Target, L-rhamnose 1-epimerase from Pseudomonadota: MQRMGMVIGIAADKIDEYRRLHAAVWPQVLARIAQSNVRNYTIFLREPENLLFGYWEYHGTDFDADMAAIAADPETQRWWSFCSPCQIPLPSRAPGEHWAMMAPVFHTD

Starting binder, a nanobody (VHH) of 115 residues: QLQLVESGGGLVQAGGSMRLSCAASRNVVGYELGWHRQAPGKQRELVAKIWLDITDYADSVKGRFTISRDNTKNTVYLQMNSLKVEDTAVYYCAADVLNMGFGYWGQGTQVTVSS

Structure prediction before any mutation:
Amino acid sequence: MQRMGMVIGIAADKIDEYRRLHAAVWPQVLARIAQSNVRNYTIFLREPENLLFGYWEYHGTDFDADMAAIAADPETQRWWSFCSPCQIPLPSRAPGEHWAMMAPVFHTD
Amino acid sequence: QLQLVESGGGLVQAGGSMRLSCAASRNVVGYELGWHRQAPGKQRELVAKIWLDITDYADSVKGRFTISRDNTKNTVYLQMNSLKVEDTAVYYCAADVLNMGFGYWGQGTQVTVSS
Repeated sequence: MQRMGMVIGIAADKIDEYRRLHAAVWPQVLARIAQSNVRNYTIFLREPENLLFGYWEYHGTDFDADMAAIAADPETQRWWSFCSPCQIPLPSRAPGEHWAMMAPVFHTD
Repeated sequence: QLQLVESGGGLVQAGGSMRLSCAASRNVVGYELGWHRQAPGKQRELVAKIWLDITDYADSVKGRFTISRDNTKNTVYLQMNSLKVEDTAVYYCAADVLNMGFGYWGQGTQVTVSS
């Protein structure tokens, strides 16, 4: 099991839209996430810095295949077409990142 | 693990053209794919990215560079036309599962534009 944390900016005028979207995430999107062995997916919002912090736990055995299945899902692609315009990728992100990955520094059970 | 391998770099005269290729070791349908570059003494910068059929380009390359993808070959391309000396850099292929926050990148390929 692998714990992942990530951060992205959000446009101030898109916060209400982003909250509305995530108050009722589409059932097929939730199902696709679960089918790829992703658990405890939580997104936190920090105002006034306007940052989204994502956290989830991967419980699968083939991470690349599980991520590929999410990426290829048409319903997830349509969902992301509404979510990604709200987001502002950080300048400090690594090449290829949309969300910037964060290094874990502490964990306790 | 998904691996990305760039090819097609080399030496080219200013005003010339070159096509870079990046082969992915598995299916990348639905991934956001992109090219970044790093010139000597500079920070790595985004050059172009593509998600589905939506493209985005750095201002410095608009109208000169074209990103495209071939999902049957799991390959992304960067067609570079009207090359300038300032395009000299190591070019890196990158891939991301958009909202899952995990990115991949290759070892890079050198592009050198001589006057």

The site combined a helical surface, running from target F63 to S84, with strand residues such as W56 and loop residues including Y41, Q87 and P95 to W99. The binder's CDR3 lay among target Y41, W56, M67 and W80, its CDR1 followed target D64 to A72, and its CDR2 met target Q77, W80 and S81. Residues are numbered sequentially along each chain, without an antibody numbering scheme. All structures and outcomes were computed, not measured, with each mutation judged by how its predicted interface scored.

## Trial 1: N99Q

N99Q in CDR3 improved the modelled interface. The asparagine had rested against target W80 and hydrogen-bonded to target Q87 and W99, with a backbone bond to Y41. Glutamine kept all of these and added hydrogen bonds to target S84 and H98, probably because its extra methylene carried the amide within reach. Binder M100 also gained a backbone bond to target W56, while binder Y104 lost its packing against target D64. The mutation was carried forward.

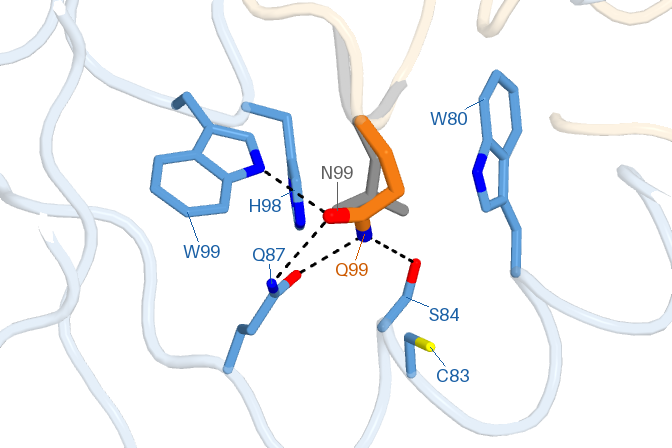
N99Q, with the old side chain gray, the new one orange, and target W80, S84, Q87, H98 and W99 in blue. Each close-up shows one of several predicted models, with close polar atoms joined by dashes; the text goes by what most predictions agree on, which may be fewer bonds.

## Trial 2: Q99Y

With Q99Y, predicted affinity fell far below that of the best design so far. The binder could not be placed reliably, so no new contacts could be assigned. A phenol ring may have been too bulky and rigid for the space where glutamine had made its hydrogen bonds.

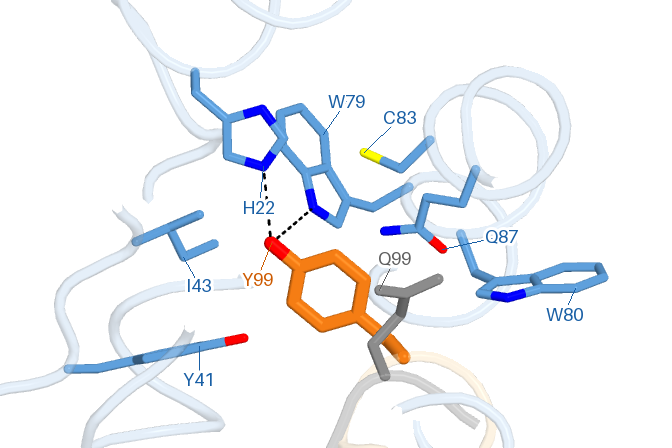
Q99Y among target H22, Y41, W79, W80 and Q87.

## Trial 3: V97M

The CDR3 mutation V97M was expected to hurt considerably. Valine had leaned on target M67, whereas methionine also reached target I70, A71 and W80. Its neighbours lost ground, however: binder Q99 gave up its hydrogen bond to target H98, and binder M100 its backbone bond to target W56 and its contact with M67. The longer chain seemed to crowd the rest of the loop.

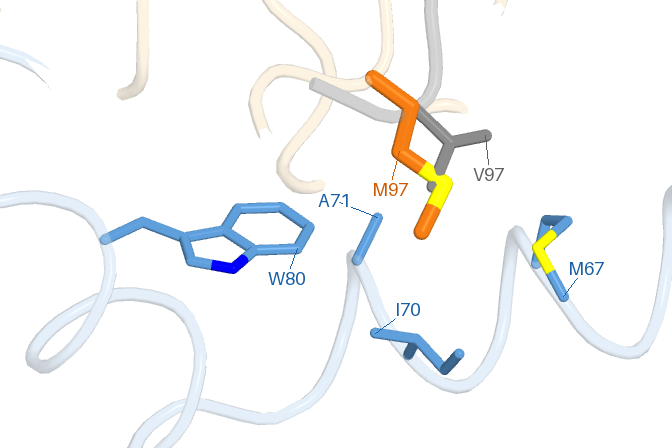
V97M beside target M67, I70, A71 and W80.

## Trial 4: V29G

V29G, in CDR1, was inferior by the score. Valine had touched target A72, but glycine made no consistent contact. The backbone bond from binder M100 to target W56 also disappeared, as did the contact of binder F102 with target M4. Removing the side chain probably cost a small hydrophobic patch and loosened the loop.

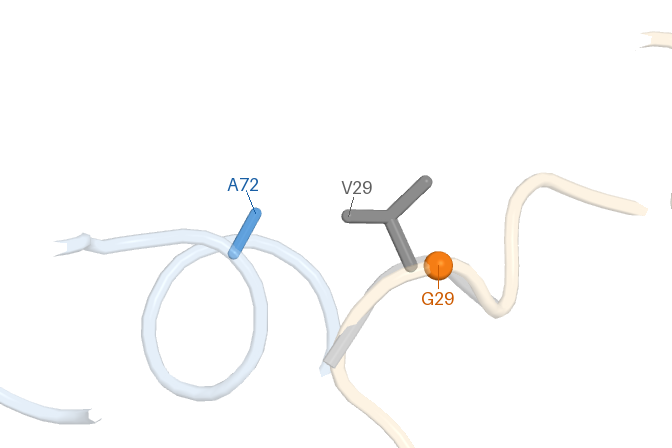
V29G next to target A72.

## Trial 5: Q99E

The modelled interface deteriorated sharply with Q99E. Glutamate still lay against target W80 and bonded to Q87 and W99, but the hydrogen bonds to target S84 and H98 and the backbone bond to Y41 were gone. Binder M100 also lost contacts. Although similar to glutamine in shape, a carboxylate cannot donate hydrogen bonds and is costly to bury, which likely outweighed the packing gained by binder V97 and Y104.

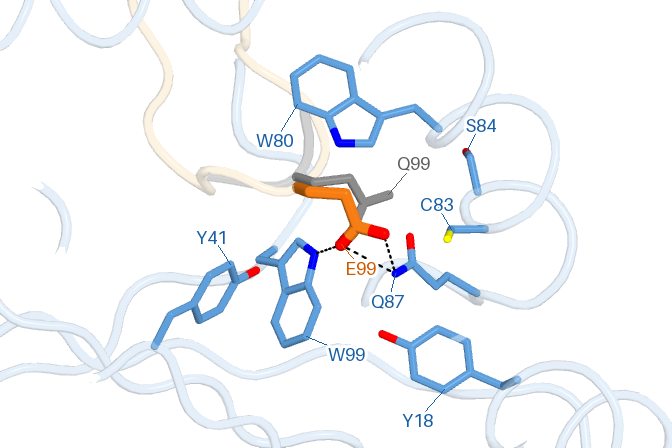
Q99E with target Y41, W80, S84, Q87 and W99.

## Trial 6: Q99T

The Q99T variant was expected to be a much weaker binder. Threonine kept the backbone bond to target Y41 and sat against W56, I70 and W80, but made none of glutamine's side-chain hydrogen bonds. It appeared too short to reach those polar partners. Elsewhere, binder D96 and V97 gained contacts while V29 and M100 lost some.

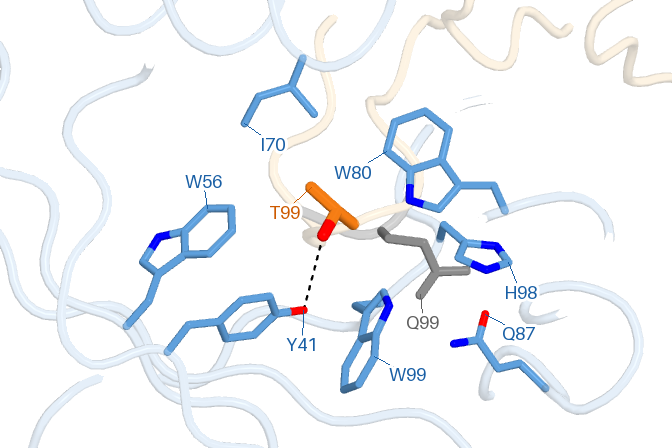
Q99T amid target Y41, W56, I70, W80 and Q87.

## Trial 7: Y31N

Y31N in CDR1 lowered predicted affinity greatly. Tyrosine had covered target A68 and A71, whereas asparagine only grazed A71, and the binder adopted a different pose. Alanines leave a helix face flat and nonpolar, and the broad ring may have helped to seat the binder there.

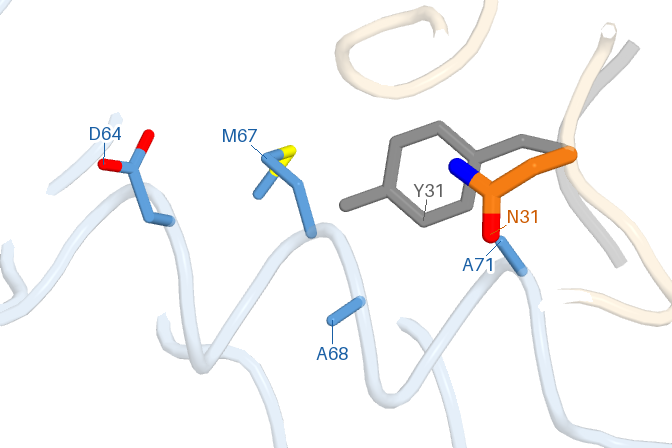
Y31N facing target D64, M67, A68 and A71.

## Trial 8: Q99G

Q99G was expected to hurt. Of glutamine's contacts, glycine retained only the backbone bond to target Y41. Binder V97 traded target M67 for W80, and binder W105 met target A94. The penalty was smaller than with tyrosine, glutamate or threonine, suggesting that a vacancy was easier to accommodate than a mismatched side chain.

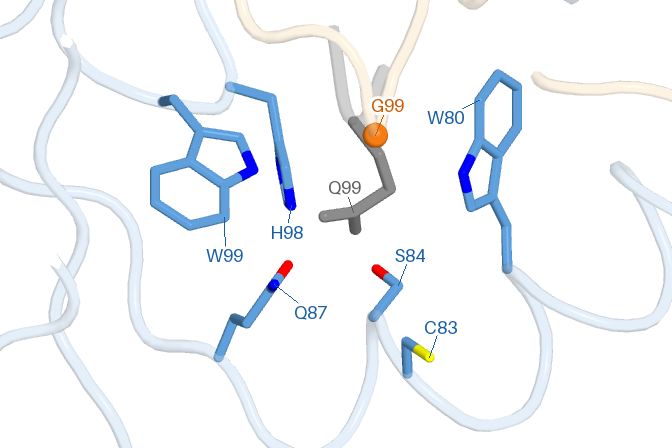
Q99G with target W80, S84, Q87, H98 and W99.

## Trial 9: A94L

A94L, at the base of CDR3, was far inferior by the score. Alanine had only brushed target G96, and leucine pressed against it. Binder Q1 and Y104 gained packing with target D64, but binder V29, R44 and M100 parted from target A72, P95 and V38, respectively. The added bulk may have acted as a wedge between the proteins.

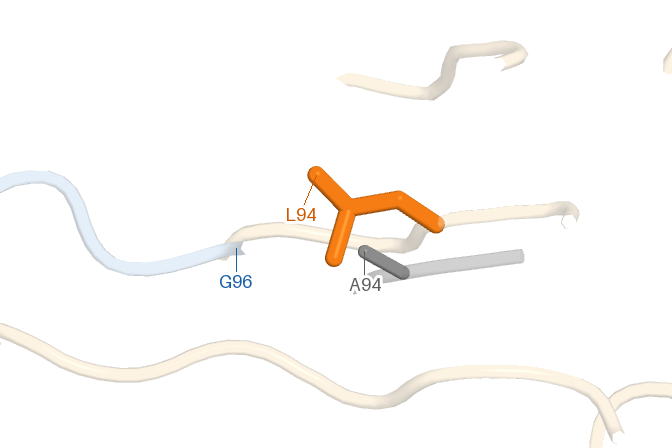
A94L opposite target G96.

## Trial 10: F102V

Predicted affinity rose with F102V in CDR3. Phenylalanine had contacted target M4 and F63. Valine kept F63, released M4 and engaged target W56 and M67, although binder V97 lost its packing against M67. The compact, branched side chain apparently fitted better into the hydrophobic patch shared with binder M100. N99Q+F102V became the best design so far.

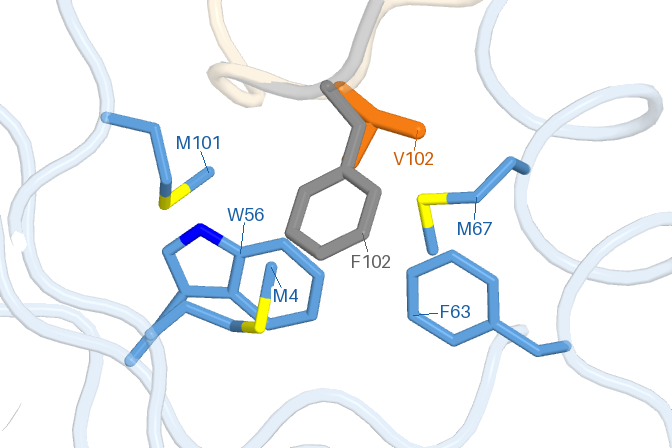
F102V among target M4, W56, F63 and M67.

## Trial 11: D96K

D96K in CDR3 was expected to hurt severely. Aspartate had lain against target E97, and with lysine no dependable binding arrangement emerged. A positive charge might seem a natural partner for that glutamate, and the contacts did not explain the result.

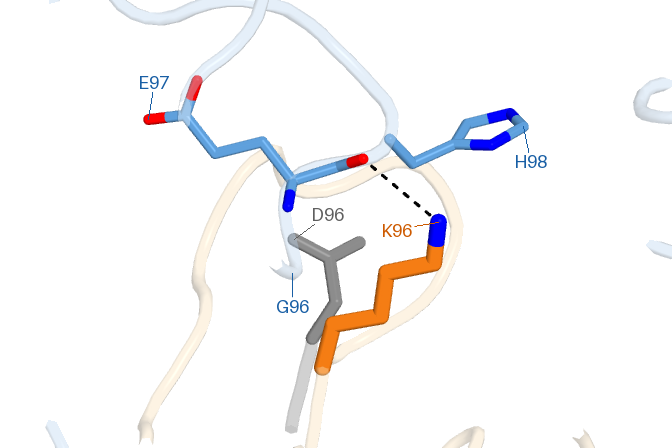
D96K near target G96, E97 and H98.

## Trial 12: Y31I

Y31I caused a steep fall in predicted affinity. In the best design so far, tyrosine both covered target A68 and A71 and hydrogen-bonded to the A68 backbone. With isoleucine, the binder's placement was uncertain. Taken with Y31N, this suggested that neither a small polar group nor an aliphatic one could stand in for the ring and its hydroxyl.

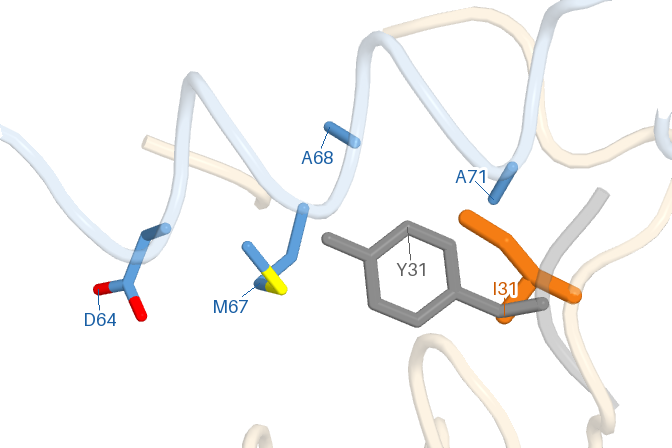
Y31I alongside target D64, M67, A68 and A71.

## Trial 13: D96T

D96T left the score essentially unchanged. Threonine exchanged aspartate's contact with target E97 for packing against target G96 and a hydrogen bond to its backbone. The negative charge therefore seemed dispensable, and lysine's difficulty may have lain in its length or positive charge. Aspartate was retained.

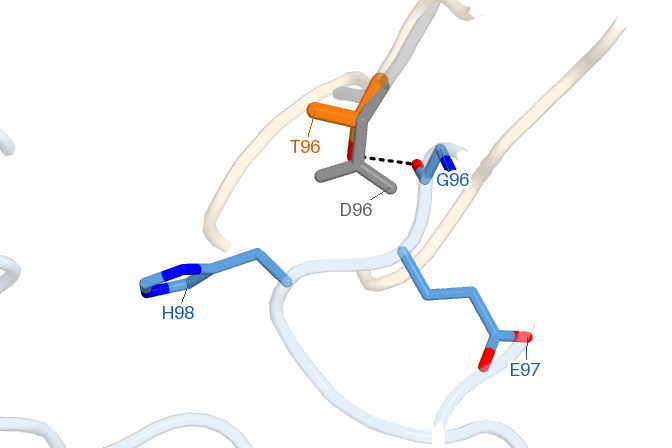
D96T beside target G96, E97 and H98.

## Trial 14: V97I

The modelled interface deteriorated with V97I. Valine now only skimmed target M67, A71 and W80, while isoleucine sat firmly against M67 and W80. Binder R26 gained contact with target A65, but binder Y31 lost its bond to the target A68 backbone. As with methionine, closer packing here seemed to disturb hydrogen bonds elsewhere.

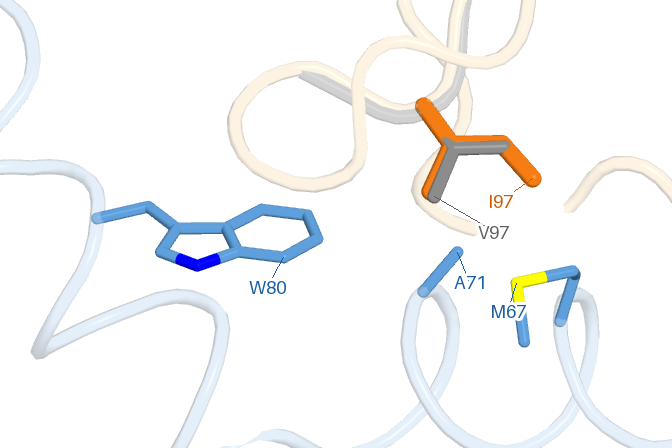
V97I with target M67, A71 and W80.

## Trial 15: V102P

V102P was expected to give a far weaker binder. Proline kept target F63 and reached M101, but left W56 and M67. Binder Q99 lost its backbone bond to target Y41, and binder Y31 and H36 also shed contacts, though D96 and V97 gained some. Proline's constrained backbone may have reshaped CDR3.

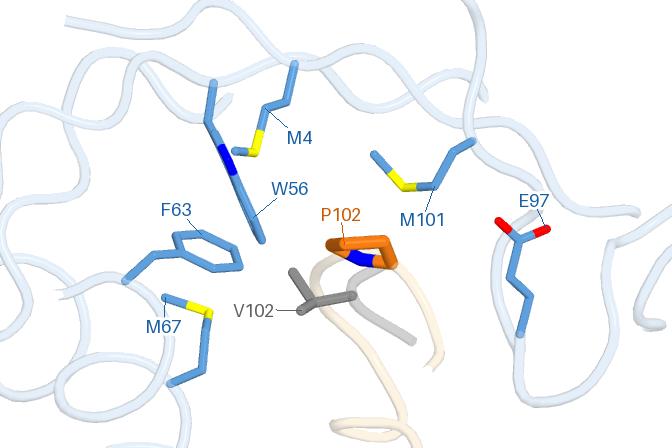
V102P amid target W56, F63, M67 and M101.

## Trial 16: M100I

Predicted affinity dropped heavily with M100I in CDR3. Methionine had spanned target V38, Y41, W56, M67 and I70, with a backbone bond to W56. Isoleucine picked up target W80 but lost V38, Y41 and that bond. Binder Q99 and V102 also lost their links to target H98 and W56, respectively. The pocket appeared to need methionine's reach and flexibility as well as its hydrophobicity.

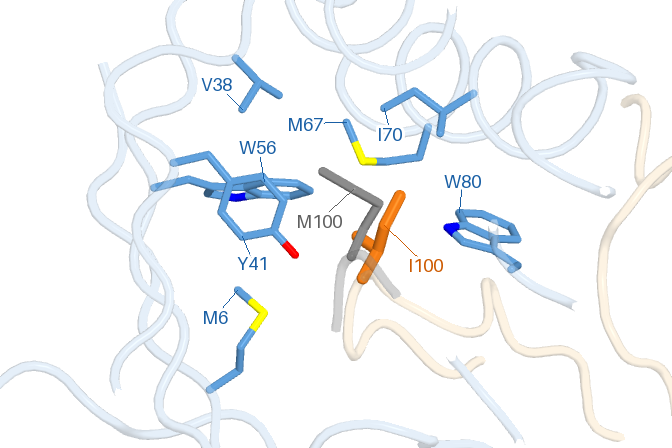
M100I among target V38, Y41, W56, M67, I70 and W80.

## Trial 17: Q99L

By the score, Q99L was greatly inferior. The prediction settled on no reliable complex. Leucine is close to glutamine in size, but its side chain cannot hydrogen-bond, so it would presumably have left target S84, Q87, H98 and W99 without their polar partner.

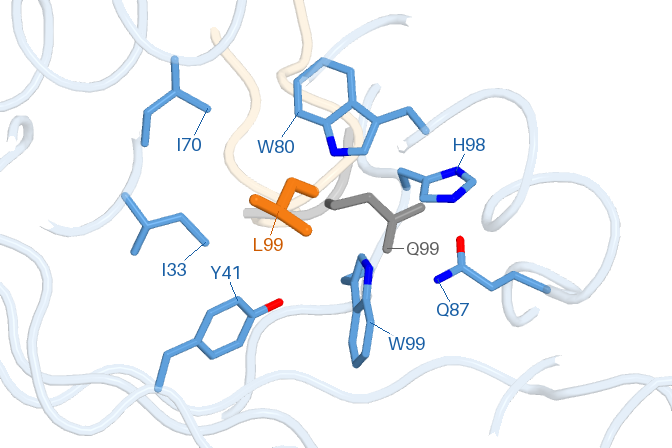
Q99L with target Y41, W80, Q87, H98 and W99.

## Trial 18: R26H

R26H in CDR1 lowered predicted affinity. Arginine had formed a salt bridge with target D62 and lain along D64, whereas histidine hardly reached D64. Binder D96 gained a contact, but binder Y31 and Q99 lost hydrogen bonds to target A68 and H98, respectively. Shorter and mostly neutral, histidine was probably a poorer match for this acidic patch.

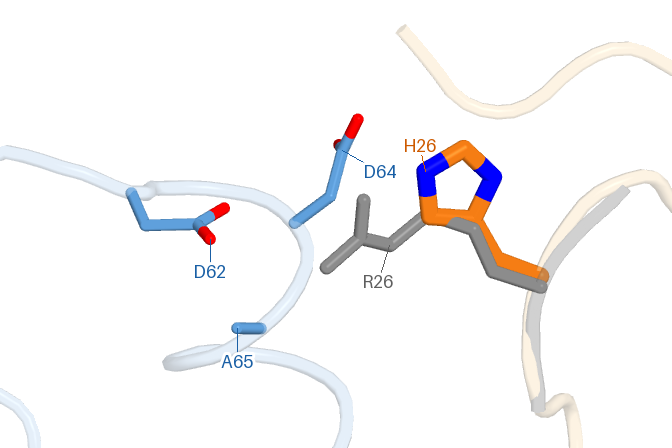
R26H near target D62, D64 and A65.

## The final design and the target's preferences

The best design overall was N99Q+F102V. It was far superior to the start by the score, and its interface was predicted with confidence.

Final sequence: QLQLVESGGGLVQAGGSMRLSCAASRNVVGYELGWHRQAPGKQRELVAKIWLDITDYADSVKGRFTISRDNTKNTVYLQMNSLKVEDTAVYYCAADVLQMGVGYWGQGTQVTVSS

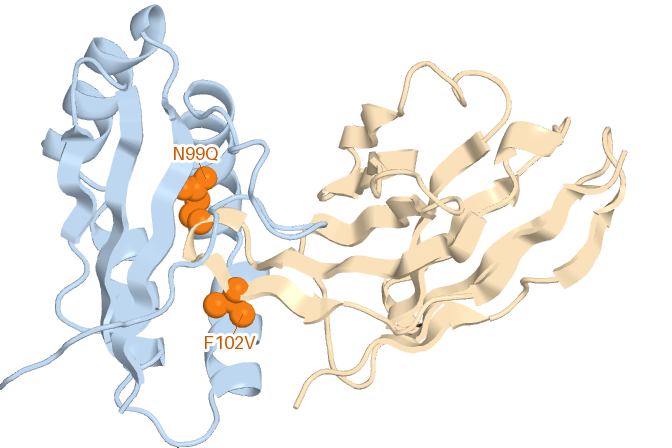
The final complex, with the target pale blue, the binder pale orange and the side chains of N99Q+F102V as orange spheres.

The predictions favored an interface built around CDR3. Binder position 99 did best with glutamine, whose neutral amide reached target S84, Q87, H98 and W99; the shorter, acidic, aliphatic and aromatic alternatives all fared worse. Beside it, flexible methionine at binder position 100 and compact valine at 102 suited the hydrophobic surface around target W56 and M67. In CDR1, the predictions favored tyrosine at 31 over the target's helical alanines, valine at 29 against target A72, and arginine at 26 beside target D62.

The changes to avoid in the binder were added bulk at 94 or 97, isoleucine at 100, proline at 102, and lysine at 96, where aspartate and threonine served about equally. Extra packing by one residue often came at the expense of others, and the predictions favored side chains that fitted while leaving the surrounding hydrogen bonds intact.